# Tuning a minibinder against isopentenyl-diphosphate Delta-isomerase

Target, isopentenyl-diphosphate Delta-isomerase from Mycobacteriales: MIIHNERRLPVAPKQPPLTADSEHVVLLDDALLPAGSAPKATVHDAETPLHLALSCYLFDQDRRLFVSQRARSKLTWPGVVTNSACGHPLPGEPLHHAARRVVRRELGCEIRELSTVLPHFSYRAVSSANIVEWEYCPVVVARVDSRELSPNPEEVEGGLWLRWDSFVELARQPEAMGLSPWCRLQMKELGEHQAPYERADRTNELPGYLQ

Starting binder, 94 residues: MDREVAIGFLKIILEYLLADKDNEVVFPHPDTGEPVFSKISDYSDEELEELRDELEDLLEDFIESGDDDDDADEFLDKVYEVTLEWYLRYVERQ

Computed backbone of the complex, before any changes:
């Protein structure tokens, strides 16, 4: 019996909705331990507190990096070019679970392999609109199938797949001012050694609440 | 947006995106939301040169207009408009 009313039909990827009024970021004390939470919708302003985030660098089957352009509707750094995806772990959410959720929501794809490459990265930046980001922001590297990419227009304007060598060279040039500040800082480490997909997984160096 | 960030953005398009035929652009279609995959190699050199010329003109005009950061958002809007209109003229023929 039953019309399969898929609303219509399943969209891949499908993500269970987090409650919009309950999406919170994890606030951190000066020892980088959880110290409360705040609604994501209102946490970013001129006095943004230190909070938990993550950055993803996605590589496809041909070892190309996905470089994304942030949606022009984003409050922070709208329209800016950056690493593949960024997001905020929920209270109690391990880093790798958060990375899979963020990538699915923002880029519509499933992570095949995942490792932590910068477990201690943190930064503070101020936008031209006087919005502060201040984050403990571990960096993960993931493999995905490029054919599954489906950018969410609320988060991502679009992006490009390019060779890692090209992105390393870009990050060393004046054009890098077109990149997000956290991506520029991250690339200072990521561009100096083995490619991120060749590095050992450093998940065991994360605080316990992220493991 | 700072002028330096906006200039950097357009130079990334000109120096990195358009310069390598193996690059592949992905974005949600503005009408349907479905992912569009477009390789730079799908375009002729003439089609790519047309876009490059339009963007270089925008960049020249922006640099000559001065140091007012308030103009950077308008500049970025123009870059998006030009690039999307160019894309729609050519990609939907593929």
């Amino acid at each position: 019996m039953i019309i399969h009313n898929e609303r219509r039909l399943p969209v891949a990827p499908k993500q269970p909705p987090l409650t919009a009024d309950s999406e919170h970021v994890v606030l951190l004390d000066d020892a980088l331990l959880p110290a409360g939470s705040a609604p994501k919708a209102t946490v970013h302003d001129a006095e943004t507190p230190l909070h938990l985030a993550l950055s993803c660098y996605l590589f496809d089957q041909d070892r190309r990096l996905f470089v994304s352009q942030r949606a022009r509707s984003k409050l922070t750094w709208p329209g800016v070019v950056t690493n593949s995806a960024c997001g905020h772990p929920l209270p109690g959410e391990p880093l790798h679970h958060a990375a899979r959720r963020v990538v699915r929501r923002e880029l519509g794809c499933e992570i095949r392999e995942l490792s932590t490459v910068l477990p201690h990265f943190s930064y503070r930046a101020v936008s031209s609109a006087n919005i502060v980001e201040w984050e403990y922001c571990p960096v993960v590297v993931a493999r995905v199938d490029s054919r599954e990419l489906s950018p969410n227009p609320e988060e991502v304007e679009g992006g490009l797949w390019l060779r890692w060598d090209s992105f390393v060279e870009l990050a060393r040039q004046p054009e890098a001012m077109g990149l997000s500040p956290w991506c520029r800082l991250q690339m200072k480490e990521l561009g100096e050694h083995q490619a991120p997909y060749e590095r050992a997984d450093r998940t065991n160096e994360l605080p316990g609440y992220l493991q | 947006m700072d002028r330096e960030v906006a200039i950097g953005f357009l130079k990334i398009i000109l120096e990195y995106l358009l310069a390598d035929k193996d690059n592949e652009v992905v974005f949600p279609h503005p009408d349907t939301g479905e992912p569009v995959f477009s390789k730079i190699s799908d375009y002729s050199d003439e089609e790519l040169e047309e876009l490059r010329d339009e963007l270089e003109d925008l960049l020249e005009d922006f640099i000559e207009s001065g140091d007012d950061d308030d103009d950077a958002d308008e500049f970025l809007d123009k870059v998006y408009e030009v690039t999307l209109e160019w894309y729609l003229r050519y990609v939907e023929r593929q």

The site centres on a target strand, G159 to W161, which pairs with the binder's first strand. Binder helix 1 covers the nonpolar target residues V81, L160 and L170, while acidic binder residues meet target R64, R72 and R163.

Every structure here, like every gain, loss or tie, is a computed estimate rather than a measurement. Each variant is made from the current lead, initially the starting binder, and its changes are kept only if it does better. Residues belong to the binder unless marked as the target's.

## The loop after helix 1, and helix 3

How would you describe the impact of N23->Y on binding?

Prediction: Negative, most likely. Loop residue N23 only grazes target L160, W161 and L162. Tyrosine rests against target L162 and S166, and D22 gains a salt bridge to target R163, but F37 loses its packing against target L149. The extra bulk may disturb the fit elsewhere.

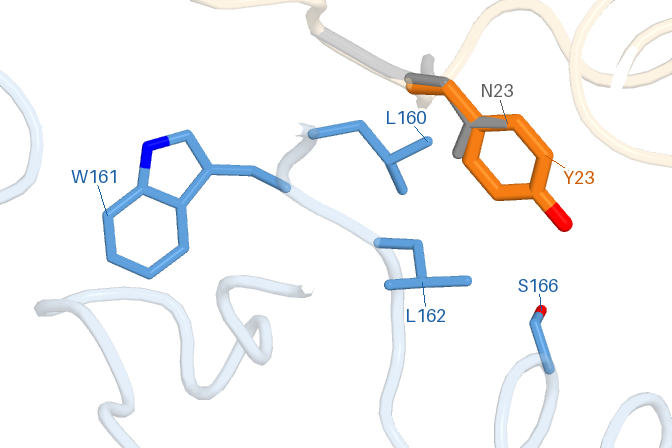
N23->Y, with the old side chain in gray, the new one in orange, and target L160, W161, L162 and S166 in blue. Here and below, any dashes link polar atoms that lie close in one sampled model; the text goes by what most predictions agree on, which may be fewer bonds.

Can the L76->E variant out-bind the current lead?

Prediction: No, it ties. L76, on helix 3, skims target R72, whereas glutamate lies against target G79. Helix 1 adds contacts with target L179 and E169, perhaps offset by F37 slipping off target L149.

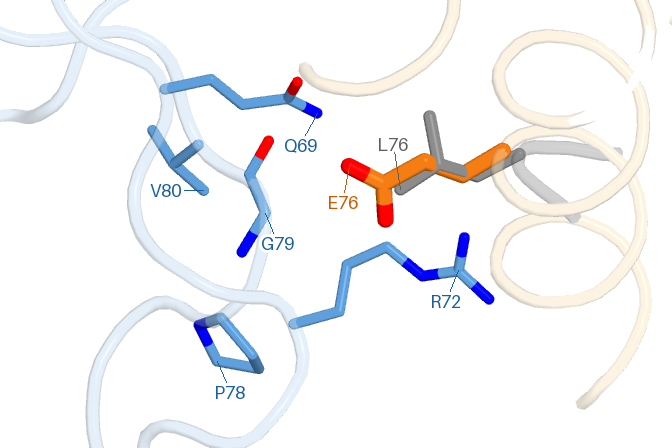
L76->E beside target Q69, R72 and G79.

## Helix 1 and the strands

How does the I12->D + E24->V variant fare against the current lead?

Prediction: It fares far worse. I12 normally nestles against target L170 and G178, and E24 forms a salt bridge with target R64. The variant cannot be placed reliably. Putting charge on a nonpolar patch and removing an ion pair are both plausible causes.

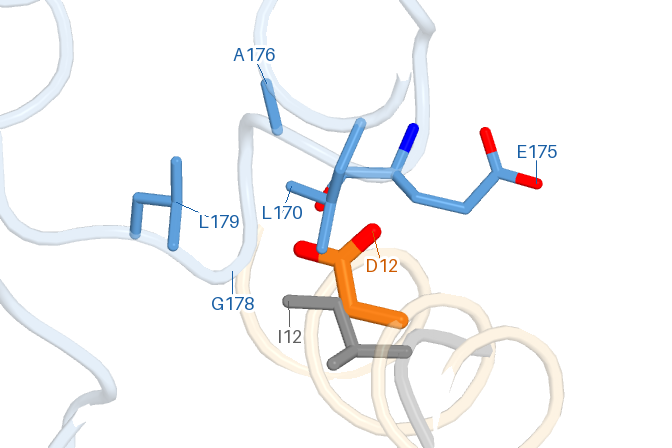
I12->D overlaid on the earlier pose, near target L170, E175 and G178.

Does I12->T + F27->Y improve binding, or is it a liability?

Prediction: It's a liability. The smaller, more polar threonine only brushes target L160 and L170, while either ring at strand position 27 makes faint contact. Packing against target S150, P151 and P153 also disappears, despite gains near the binder's N terminus. Position 12 may need nonpolar bulk, though it never changes alone.

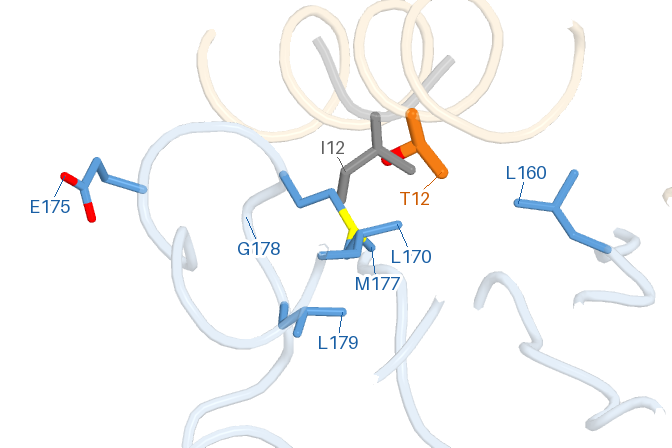
I12->T among target L160, L170 and G178.

How would you describe the impact of V25->I + F37->H?

Prediction: Negligible, most likely. Position 25 stays loosely against target G159 and L160. On strand 2, histidine exchanges phenylalanine's packing against target R147 and L149 for a hydrogen bond to the latter's backbone, apparently an even trade.

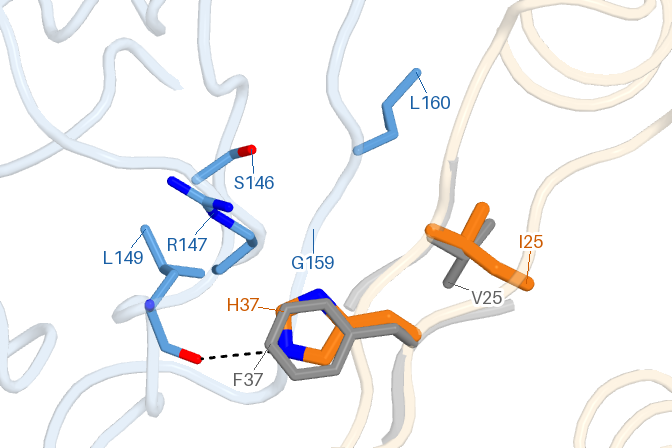
V25->I + F37->H with target R147, L149, G159 and L160.

Can the E4->D + Y16->F variant out-bind the current lead?

Prediction: No, it ties. On helix 1, the shorter aspartate largely withdraws from target M177, while phenylalanine keeps tyrosine's contact with target L170 and adds target E169 and E175. These effects may cancel.

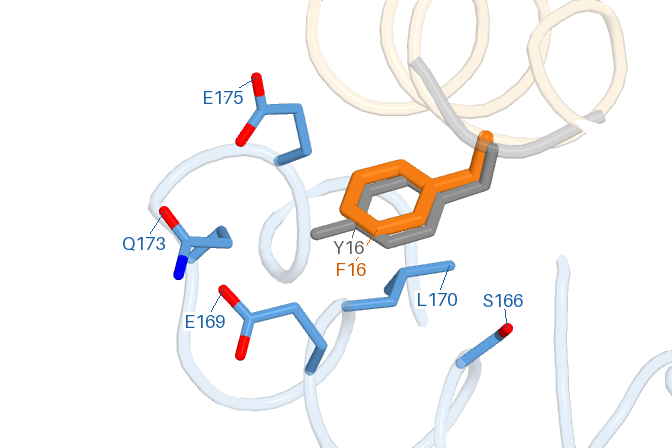
Y16->F beside target E169, L170 and E175.

## Helix 3, with the loop and helix 1

How does the N23->D + Y80->L variant compare with the current lead?

Prediction: It fares far worse. N23 sits lightly on the target strand and Y80 just reaches target R72. No dependable bound arrangement emerges for the variant, and these faint original contacts do not explain so large a loss.

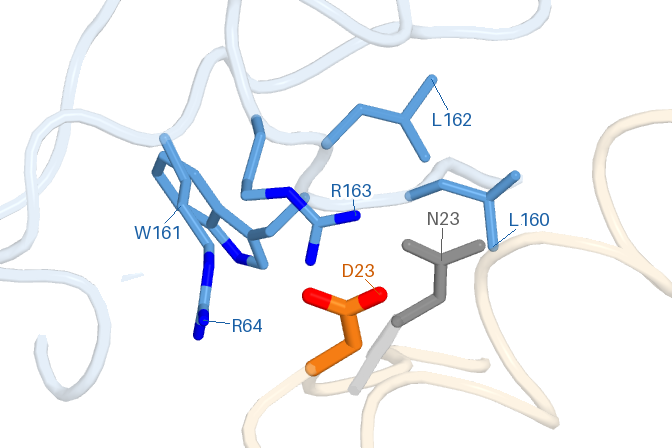
N23->D near target R64, L162 and R163.

Does E4->V + Y80->I improve binding, or is it a liability?

Prediction: It's a serious liability. Valine loses E4's contact with target M177, isoleucine only grazes target R72 and E157, and the binder shifts position. This variant and the previous one both remove Y80, which suggests, without proving, that the tyrosine matters.

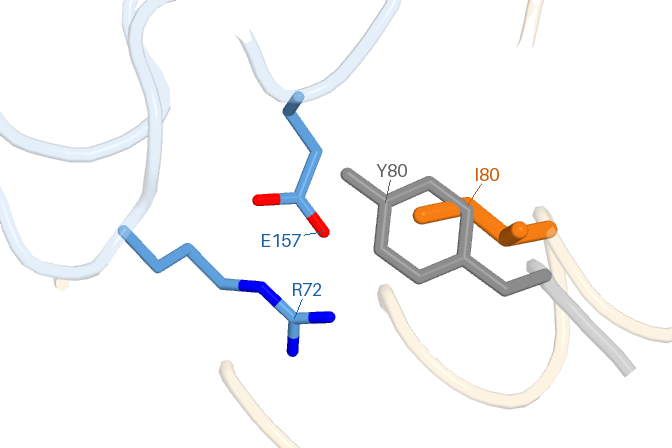
Y80->I near target R72 and E157, with the old binder overlaid on the new pose.

How would you describe the impact of L76->N + D77->N?

Prediction: Positive, most likely. N76 lies lightly against target Q69 and G79, and position 77 swaps its salt bridge with target R72 for a hydrogen bond. Y80 now packs against and hydrogen-bonds to target E157, and I12 reaches target L179. Neutral amides may seat helix 3 better on this polar surface, though neither earns the credit alone. This variant becomes the current lead.

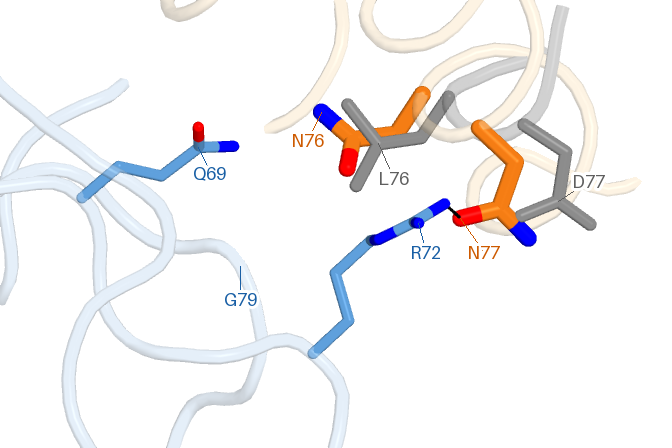
L76->N + D77->N facing target Q69, R72 and G79.

## The loop and the first strand

How does the D22->L variant fare against the current lead?

Prediction: It fares far worse. D22 makes only slight contact with target R64, yet with leucine the binder has no reliable placement. Aspartate may support the loop's shape or complement the nearby target arginines.

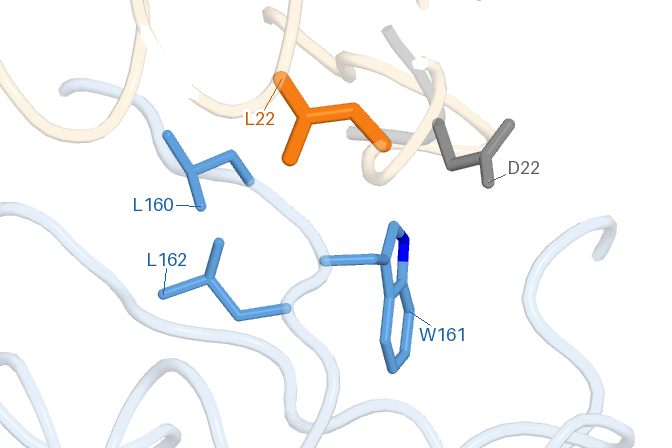
D22->L near target L160, W161 and L162.

Does P28->Y improve binding, or is it a liability?

Prediction: It improves binding. Proline rests against target P151 and P153, and tyrosine keeps only the latter contact. Elsewhere, M1 and V5 settle against target G79 and D2 hydrogen-bonds to target S128, while K11 and I12 give up packing against target E175, G178 and L179. Aromatic rings stack well on proline, and tyrosine suits a strand better, so either could contribute. The current lead now carries Y28 with N76 and N77.

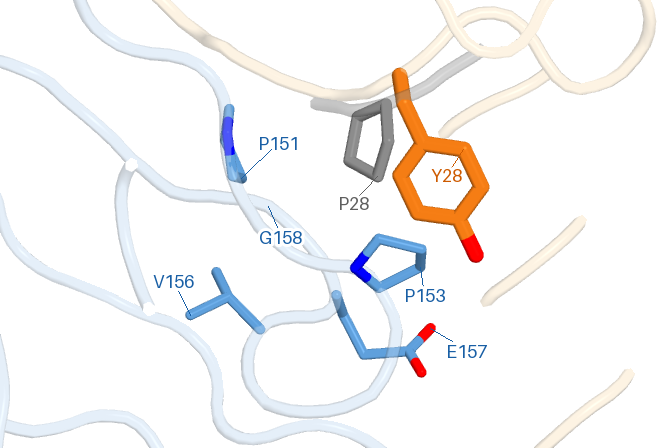
P28->Y beside target P151, P153 and E157.

How would you describe the impact of D22->L + L84->H?

Prediction: Strongly negative, most likely. In the current lead, D22 lies against target R163 and its backbone hydrogen-bonds to target R64, while L84 has no consistent partner. The variant yields no trustworthy complex, and the earlier result makes D22->L the likelier cause.

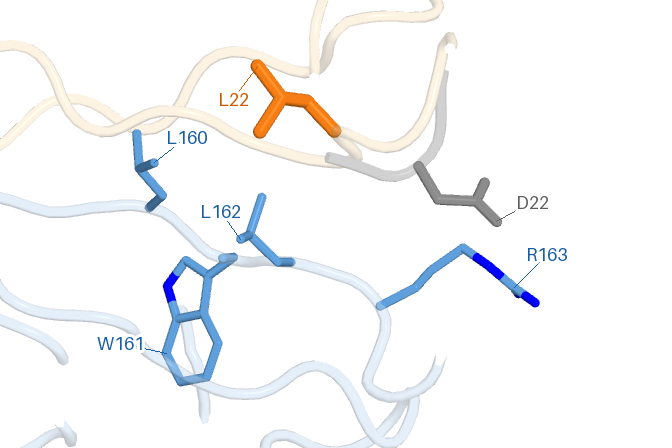
D22->L overlaid on the earlier pose, near target W161, L162 and R163.

Can D22->L alone, on this background, out-bind the current lead?

Prediction: No, it falls far short. Again the binder cannot be placed with confidence, so L84->H is not needed for the loss. Leucine seems a poor substitute for an acid beside target R64 and R163.

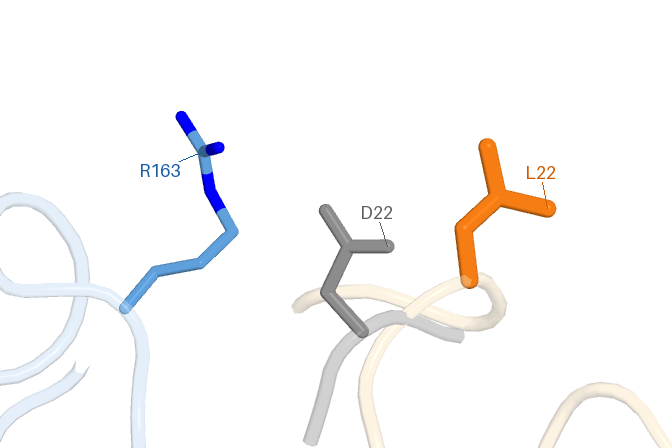
D22->L overlaid on the earlier pose, beside target R163.

How does the N23->T + D42->A variant compare with the current lead?

Prediction: It fares far worse. Threonine preserves N23's packing against target L162 but loses its hydrogen bond to the backbone of target R163. Helix contacts with target G79, E175 and R72 also lapse as others form. Position 42 has no stable target contact either way, so suspicion falls on position 23, though an indirect effect remains possible.

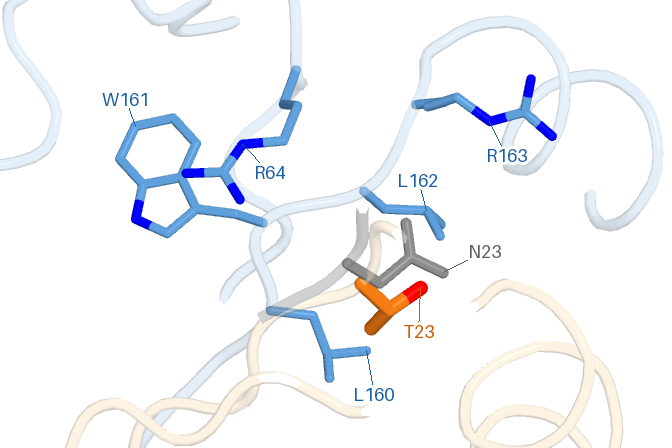
N23->T with target R64, L162 and R163.

## The strands and the N terminus

Does V26->T + Y80->F improve binding, or is it a liability?

Prediction: It's a major liability. Threonine keeps the backbone pairing with target G159 and hydrogen-bonds to target W161, but gives up valine's packing against target F66 and L149. Phenylalanine lies against target E157 and G158 and loses Y80's hydrogen bond to target Q69. Either loss could be responsible.

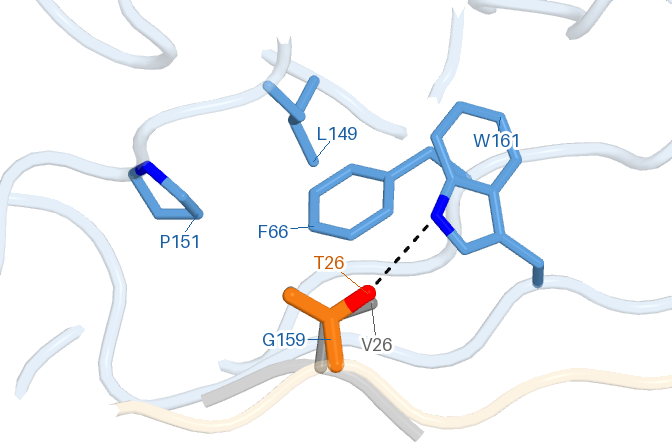
V26->T among target F66, L149, G159 and W161.

How would you describe the impact of E24->I + V26->I?

Prediction: Negative, most likely. Both backbone pairings survive, and I26 extends valine's packing to target W161. However, I24 cannot form the salt bridge to target R64. That is the evident cost, although crowding at position 26 cannot be excluded.

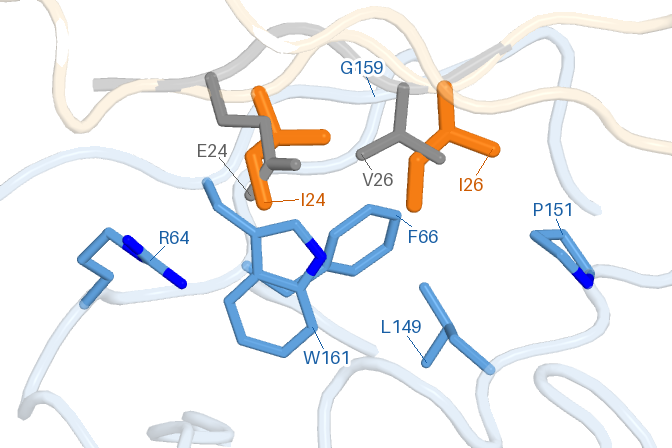
E24->I + V26->I with target R64, F66, L149 and W161.

Can the D2->Y + P35->F variant out-bind the current lead?

Prediction: No, it falls far short. Tyrosine loses D2's hydrogen bond to target S128 and merely skims target R72 and P78. Phenylalanine presses against target P151 and P153, where proline made little contact. N23 loses its bond to target R163 and Y16 its packing against target E175, suggesting that the added bulk unsettles the wider interface.

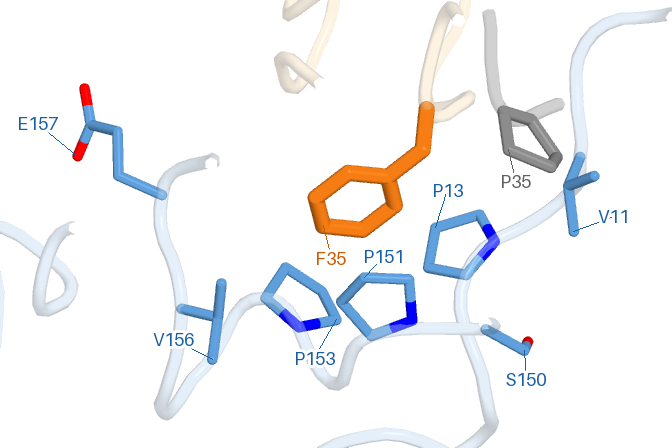
P35->F beside target S150, P151 and P153.

How does the D2->T variant fare against the current lead?

Prediction: It fares about equally. The hydrogen bond to target S128 gives way to a glancing contact, so that bond appears dispensable. The lead keeps D2.

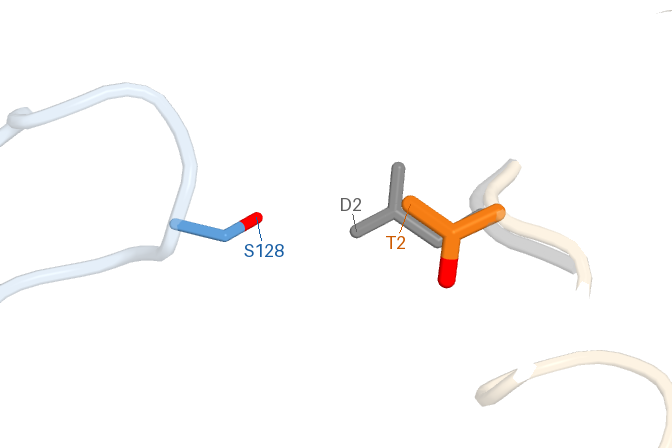
D2->T next to target S128.

## The whole interface

The best design carries P28->Y + L76->N + D77->N. Its interface is modelled with confidence, and it is predicted to bind far better than the starting binder.

Final sequence: MDREVAIGFLKIILEYLLADKDNEVVFYHPDTGEPVFSKISDYSDEELEELRDELEDLLEDFIESGDDDDDADEFNNKVYEVTLEWYLRYVERQ

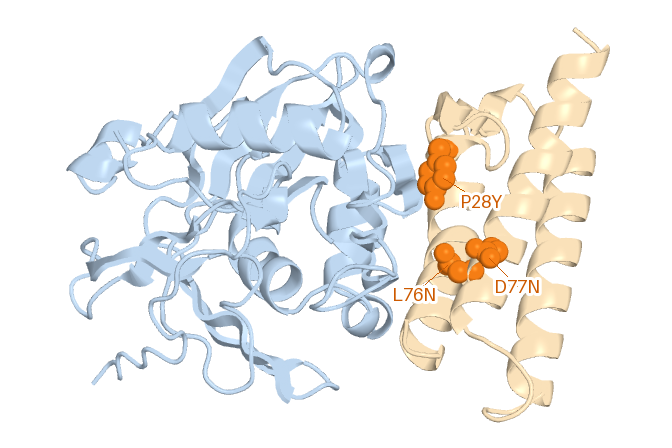
The final complex, with the target in pale blue, the binder in pale orange and the changed side chains as orange spheres.

The predictions favor a strand that pairs with target G159 and W161, with an acid at position 24 for target R64, a nonpolar side chain at 26 for target F66 and L149, and tyrosine at 28 against target P153. On helix 1, they favor hydrophobic F9, I12 and L17 over target V81, L170 and L160, with an aromatic ring at 16.

Around that core, they favor polar side chains: D20, D22 and N23 beside target R163, N76 and Y80 hydrogen-bonding to target Q69, and N77 to target R72. Positions 2, 25 and 37 appear to tolerate modest changes.

The clearest change to avoid is leucine at 22. Every variant replacing I12, N23, E24, V26 or Y80 is also predicted to bind worse, although most of that evidence comes from paired changes.